# Fitting a Helix to a Mixed Surface on a YchJ Family Protein

The target is a YchJ family protein from Actinomycetes, and the chain shown may be one domain of it. Its binding site poses a mixed chemical problem. Acidic side chains sit close to basic ones, and both lie among tryptophan, tyrosine, proline and small aliphatic residues. A binder must satisfy charges without burying them badly, and must also cover the greasy patches between them.

The binder is a 65-residue minibinder that meets this surface with its first helix. Both the structures and the effects on binding described here come from prediction models, not from laboratory tests.

Target sequence: MDTAAPRDDDAPCPCGRGGSFGALTFARCCGRWTGPGAPPAPDAESLMRSRYSAYVRGDGTHVTATWDPLTRPGDLDLDGGPQWLGLQVLDAGDDGVEQGHAAAHVEFVATYRGADGRVHRMHERSRFTRRGERWFYVDGDVT

Starting binder sequence: NKNLSKKERKALIKLLERLIRNAKHQFVMLKIYKPDKLSPAQMEAARKATEAKVASLEAQIKALQ

The predicted pose of the binder on its target:
């Protein structure tokens, strides 16, 4: 399923984060941290959710910009991606300071429909560091 | 002969470990994003290439210890 970037402030955020009155819109959730001039995400979980939403939307610019330069892949191609069905955050927490930078983890399951028509789950424990005021994805253990 | 400081060795090992995790992650994303674009034989070749890259990086870590 080809999805264009959301242009409607009323569209639900792909990450599924809720507010007082149900699911937050993209604009009021992951969209706050996405795009030129956006302020830094306030924590690693918010950053991770924004990266998931970027994968759903095919926004390679956001995925690349939020990847730690030392671990960033040389080539990122989001064309032809799966139908992402949802995200469940299992755990998030501070991991102290690593080499002068605050460190954190987020453990999650992302659900998708594969080319075989079946529902699959991707489980990852991702690691993040903060450089200045901005959180960056570093790497993760995927199972 | 190369003489890396203890601090330099630790930093290089940490980088190599991150590259291992990155290689594994990239293979998972390949399976998710390109399952229709590679034959089963091509997918198996990609798996083996990933394993070889990981083994090479692991050997580099061992050589630094």
């Amino acid at each position: 399923m080809d999805t264009a970037a959301p242009r409607d402030d009323d569209a639900p955020c792909p990450c599924g984060r809720g507010g007082s009155f149900g699911a937050l819109t993209f604009a009021r959730c992951c969209g706050r941290w996405t795009g030129p001039g956006a302020p830094p995400a306030p924590d690693a979980e918010s950053l991770m959710r924004s990266r998931y939403s970027a994968y759903v939307r095919g926004d390679g610019t956001h995925v690349t910009a939020t990847w730690d330069p030392l671990t960033r892949p040389g080539d990122l191609d989001l064309d032809g991606g799966p139908q992402w069905l949802g995200l469940q955050v299992l755990d998030a927490g501070d991991d102290g300071v690593e080499q002068g930078h605050a460190a954190a983890h987020v453990e999650f399951v992302a659900t998708y429909r594969g080319a075989d028509g079946r529902v699959h789950r991707m489980h990852e424990r991702s690691r993040f560091t903060r450089r200045g005021e901005r959180w960056f994805y570093v790497d993760g253990d995927v199972t | 002969n190369k003489n890396l400081s203890k601090k330099e060795r630790k930093a290089l090992i940490k980088l190599l470990e991150r590259l291992i995790r990155n290689a594994k992650h990239q293979f998972v994303m390949l399976k998710i994003y390109k399952p229709d674009k590679l034959s089963p034989a091509q997918m198996e070749a990609a798996r083996k290439a990933t394993e070889a890259k990981v083994a090479s990086l692991e050997a580099q870590i061992k050589a630094l210890q």

Each variant is compared with the parent, the best design so far. A variant predicted to bind better becomes the new parent; otherwise the parent stays. Before reading each verdict, try to guess it from the contacts.

## The charged residues, R21 and K34

The first mutation is R21A. In the parent, the binder's R21 lies against the target's R127 and D139, forming a salt bridge with D139 while sitting uncomfortably near the like charge of R127. Verdict: equivalent binder, as predicted, so the parent stays. A21 only grazes R127, G140 and D141. The binder's R18 now forms a salt bridge with D139, which may compensate for the lost one.

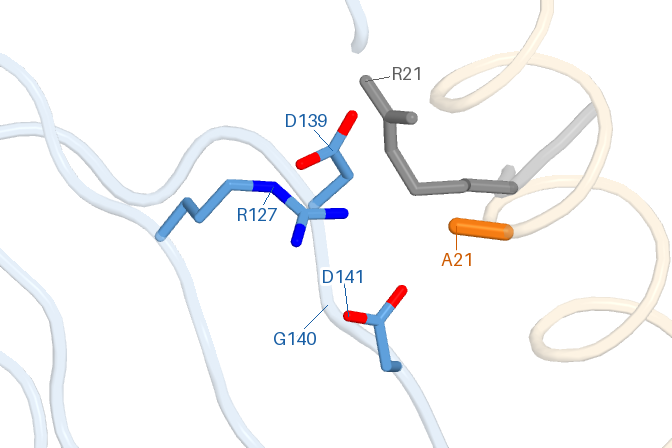
Close-up of R21A, with the old side chain in gray, the new one in orange and target residues R127, D139, G140 and D141 in blue. In every panel, a dashed line is a polar contact in that particular model; the text counts only contacts that most of the models share.

Next comes K14R + K34L. K14 lies at the edge, lightly touching the target's Q99. K34 forms a salt bridge with D77, and its side chain hydrogen-bonds to the backbone of D79. One would expect this variant to bind the target more weakly than the parent, which is kept. R14 rests more firmly on Q99, but L34 has no lasting contact. A neutral leucine cannot replace lysine's charge beside D77, a likely reason for the loss, though the two mutations are not separated.

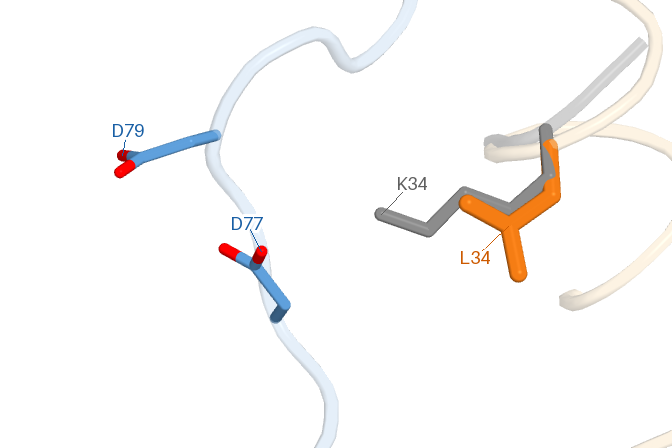
Close-up of K34L beside target residues D77 and D79.

## The helix face over W84 and V142

Here V28I + Y33N is examined. V28 sits against the target's V142. Y33 covers L78, G81, P82 and W84, and also hydrogen-bonds to W84. Binding to the target is predicted to be diminished, and the parent is unchanged. I28 keeps the V142 contact, while N33 merely brushes G80, G81 and P82. Asparagine is smaller and lacks an aromatic ring, so lost coverage at position 33 is the likelier cause.

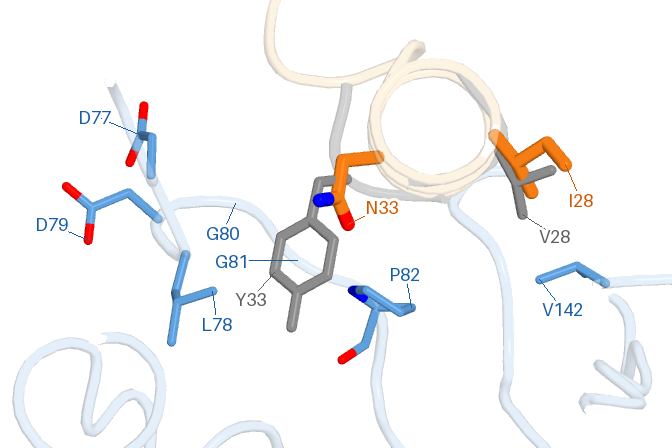
Close-up of V28I and Y33N with target residues D77, L78, D79, G80, G81, P82 and V142.

## Position 25, facing E124 and Y137

H25K changes one residue in the middle of the helix. H25 hydrogen-bonds to the target's E124 and Y137 and rests on V142. Here is the call for H25K: predicted binding is up, and K25 enters the parent. The lysine forms a salt bridge with E124, keeps a hydrogen bond to Y137 and still covers V142, despite the nearby like charge of R51. A full positive charge opposite E124 probably outweighs that repulsion.

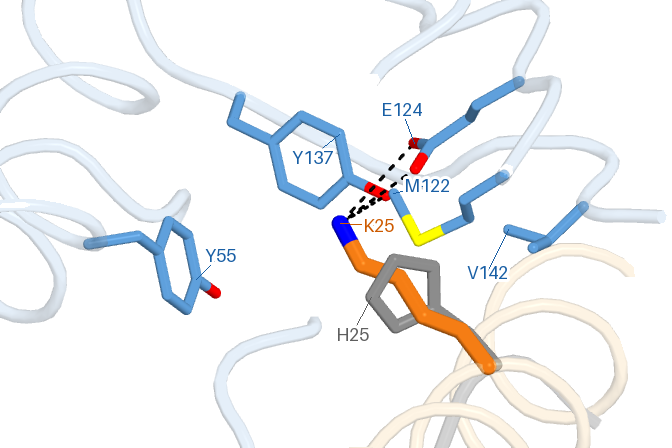
Close-up of H25K with target residues Y55, M122, E124, Y137 and V142.

## The helix face over T71, P73 and D139

The next variant is R18H + L19K + Q26M. R18 lies on the target's T71, V138 and D139 and forms a salt bridge with E98. L19 lightly touches L70 and T71, and Q26 rests on P73. Verdict: improved binder, by prediction, and all three mutations are carried forward. H18 keeps its three neighbors and adds a hydrogen bond to D139, while K19 still skims L70. M26 reaches both P73 and L76, where a nonpolar side chain plausibly suits the surroundings better than glutamine. The gain belongs to the set, not to any one member.

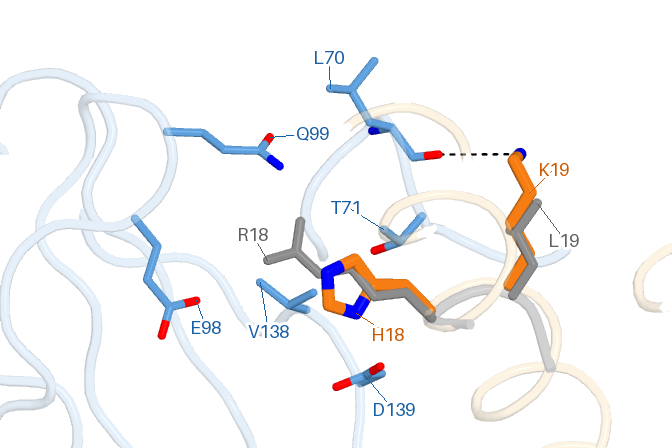
Close-up of R18H and L19K with target residues L70, T71, E98, Q99, V138 and D139.

L16A is tried alone. L16 has no lasting contact with the target. One would expect this variant to bind just as tightly as the parent, which therefore stays. A16 makes no lasting contact either, consistent with a position that has little direct role in the interface.

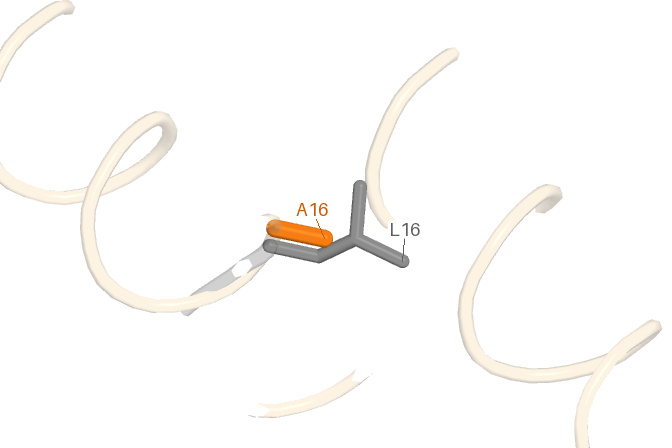
Close-up of L16A, where no target residue is close enough to be drawn.

## Position 29 near Y55, and the second helix

In M29W + K34N, M29 sits against the target's Y55, while K34 pairs with D77 and hydrogen-bonds to the backbone of D79. Binding to the target is predicted to be strongly diminished by this pair, and the parent is retained. W29 still meets Y55, but N34 has no lasting contact and the whole binder shifts on the surface. Contacts from L15 to L70, H18 to V138 and N22 to W67 disappear. Tryptophan's bulk and the lost lysine charge could both contribute; the variant cannot separate them.

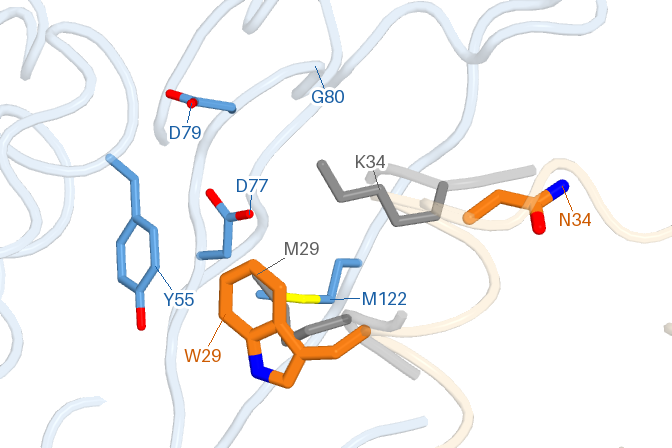
Close-up of M29W and K34N with target residues Y55, D77, D79, G80 and M122.

A59K lies on the second helix, where A59 has no lasting contact with the target. Here is the call for A59K: predicted binding is flat, and the parent does not change. K59 also stays clear of the target, so the lack of effect is unsurprising.

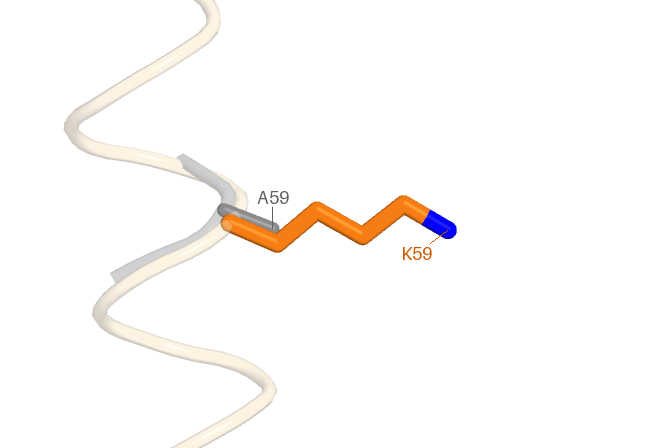
Close-up of A59K, where no target residue is close enough to be drawn.

## Along the helix, from L70 to A115

A11L + L15E + I32L spans much of the first helix. A11 grazes the target's Q99, L15 rests on L70, and I32 covers P82, W84 and Y112. Verdict: impaired binder, according to the model, so the parent stands. L11 and L32 keep their predecessors' contacts, but E15 loses L70, and N22 loses W67 and its hydrogen bond to the backbone of T71. Putting a charged side chain where a nonpolar one met leucine is a plausible cause, though not an isolated one.

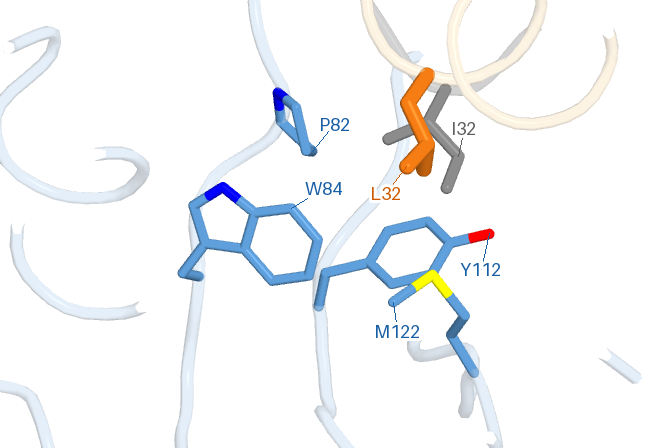
Close-up of I32L with target residues P82, W84, Y112 and M122.

L16A returns, now paired with P35G. L16 has no lasting contact, and P35 only skims the target's A115. One would expect this variant to bind the target more tightly than the parent, and both mutations are adopted. G35 makes no lasting contact itself, but the neighboring D36 now rests on A115. Since L16A alone looks neutral in the same parent, the gain seems to depend on P35G, alone or in combination. Glycine's greater flexibility may help D36 settle.

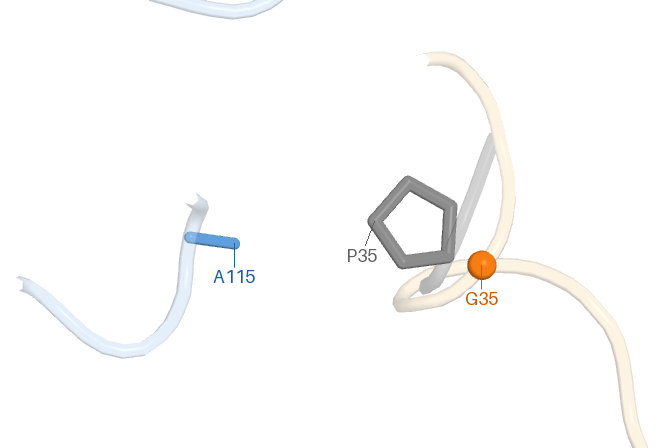
Close-up of P35G beside target residue A115.

## Position 33, over P82 and W84

Y33E tests the tyrosine position alone. Y33 covers the target's L78, G81, P82 and W84 and hydrogen-bonds to W84. Binding to the target is predicted to be greatly diminished by it, and the parent remains. E33 keeps only G81, and K34 loses its hydrogen bond to the backbone of D79. A negative, non-aromatic side chain is a poor substitute on this largely nonpolar patch, which also has acidic residues nearby.

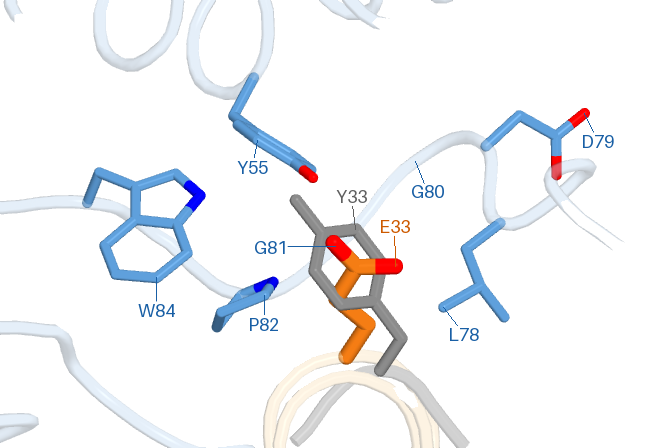
Close-up of Y33E with target residues Y55, L78, D79, G80, G81, P82 and W84.

H18F + Y33S changes two contact residues. H18 touches T71, V138 and D139 and hydrogen-bonds to D139; Y33 makes the contacts just described. Here is the call for H18F + Y33S: predicted binding is far down, and the parent is kept. F18 retains T71 and V138 but loses D139, while S33 only brushes the loop from D79 to P82. Phenylalanine cannot hydrogen-bond through its side chain, and serine is too small to cover what tyrosine covers. Their shares of the loss remain unknown.

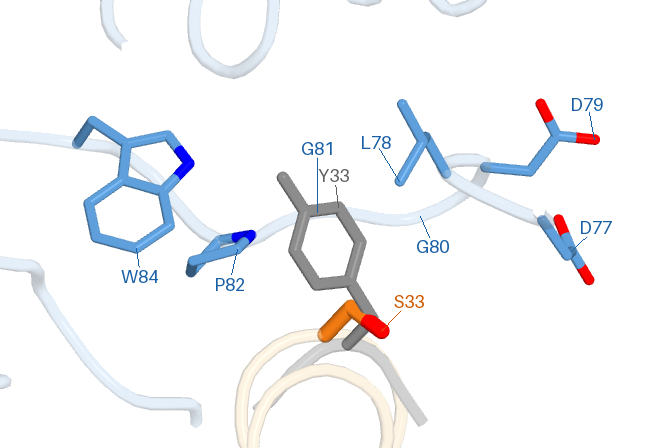
Close-up of Y33S with target residues D77, L78, D79, G80, G81, P82 and W84.

In N22L + Y33F, N22 rests on W67 and D139, and its side chain hydrogen-bonds to the backbone of T71 and V138. Y33 again covers the W84 patch. Verdict: impaired binder, in the model's estimate, with no change of parent. F33 keeps the tyrosine's packing and adds Y55, but loses the hydrogen bond to W84. L22 only grazes W67, T71 and P73. Both mutations remove polar groups that had partners, so either or both may explain the result.

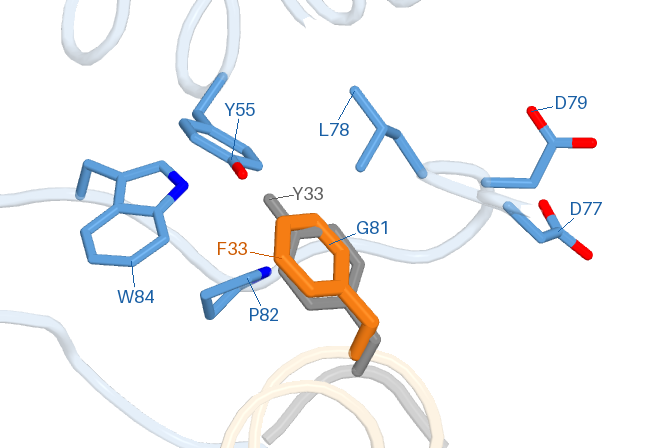
Close-up of Y33F with target residues Y55, D77, L78, D79, G81, P82 and W84.

## Positions 25 and 18, from E124 to D139

K25H revisits the E124 site. K25 forms a salt bridge with E124, hydrogen-bonds to Y137 and rests on V142. One would expect this variant to bind more weakly than the parent, which keeps its lysine. H25 still hydrogen-bonds to E124 and Y137, but the salt bridge is gone. This agrees with the earlier inference that lysine's charge suits E124.

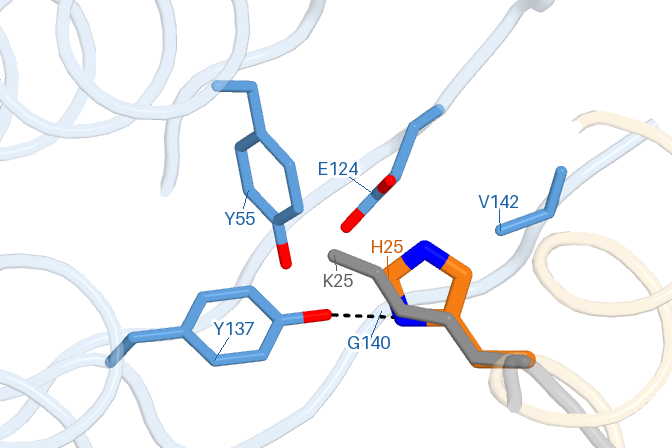
Close-up of K25H with target residues Y55, E124, Y137, G140 and V142.

H18Y isolates position 18, where H18 touches T71, V138 and D139 and hydrogen-bonds to D139. Binding to the target is predicted to be severely diminished by it, and the parent holds. Y18 touches the same three residues but lacks the hydrogen bond to D139. That loss may matter, although the contacts alone hardly explain so large an effect.

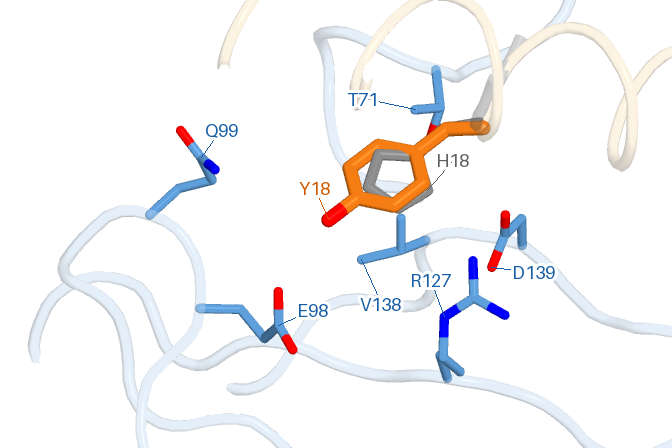
Close-up of H18Y with target residues T71, E98, Q99, R127, V138 and D139.

K14R + K19E changes two lightly engaged lysines: K14 grazes Q99 and K19 grazes L70. Here is the call for K14R + K19E: predicted binding is down, and the parent is unchanged. R14 gains a hydrogen bond to Q99, but E19 has no lasting contact and N22 loses W67. The reversed charge at position 19 may be unfavorable, but the pair leaves this open.

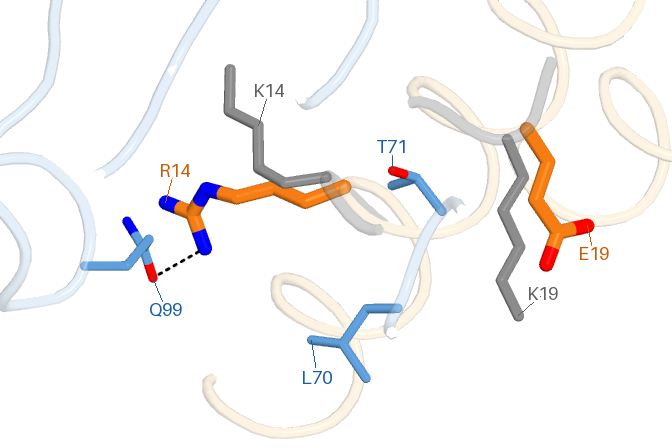
Close-up of K14R and K19E with target residues L70, T71 and Q99.

H18R + K19M + M26Q alters three positions together. H18 contacts T71, V138 and D139, K19 grazes L70, and M26 rests on P73 and L76. Verdict: badly impaired binder, by prediction, and the parent stays. R18 forms a salt bridge with E98 but loses T71 and the hydrogen bond to D139. M19 has no lasting contact, and Q26 only brushes P73. Weaker nonpolar coverage by glutamine is one likely factor among several.

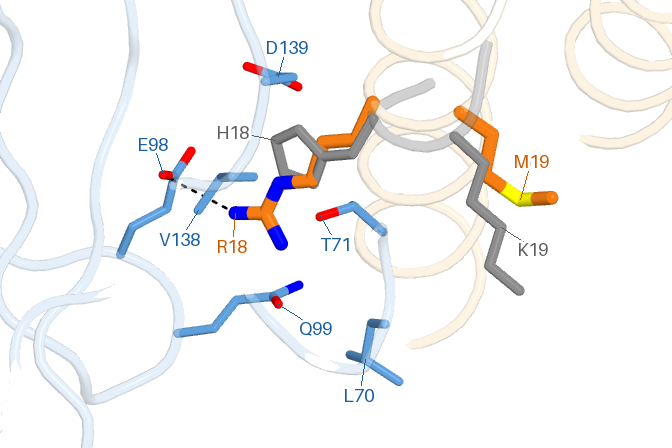
Close-up of H18R and K19M with target residues L70, T71, E98, Q99, V138 and D139.

## The resulting binder and what this target wants

The best design carries L16A, R18H, L19K, H25K, Q26M and P35G, and is predicted to bind far better than the starting binder.

Final binder sequence: NKNLSKKERKALIKLAEHKIRNAKKMFVMLKIYKGDKLSPAQMEAARKATEAKVASLEAQIKALQ

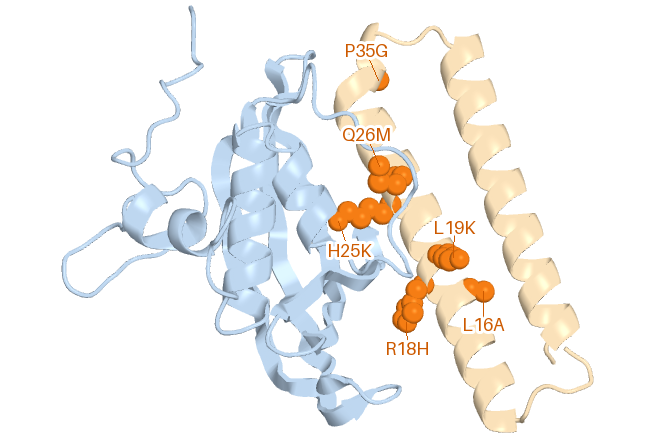
The whole final complex, with the target in pale blue, the binder in pale orange and the side chains that differ from the start as orange spheres.

The predictions favor a first helix that matches each patch in kind. Position 25 has the clearest lesson: lysine is preferred to histidine opposite E124, in both directions of the swap. Position 33 favors a large aromatic side chain over L78, P82 and W84. Glutamate alone is costly there, and the variants with asparagine or serine also lose. Whether the tyrosine's hydroxyl is essential is less certain, because phenylalanine was tried only alongside N22L.

At position 18, histidine is favored beside T71, V138 and D139. Tyrosine alone does much worse, and the variants carrying phenylalanine or arginine fare no better. Methionine at 26 suits P73 and L76, though it was always tested in company.

Other lessons are more tentative. Keeping lysine at 34 near D77 and D79, leucine at 15 against L70, and asparagine at 22 near T71 and V138 looks prudent, since every variant that changes them is predicted to weaken binding, but always with other mutations present. R21 appeared dispensable when R18 could take over its salt bridge; with histidine at 18, that is untested. Glycine at 35 looks helpful, while positions 16 and 59 seem tolerant.

What to avoid, on these predictions, is negative charge or small polar side chains over the W84 patch, loss of positive charge opposite E124, and the assumption that keeping a contact is enough: H18Y keeps its neighbors and still fares badly.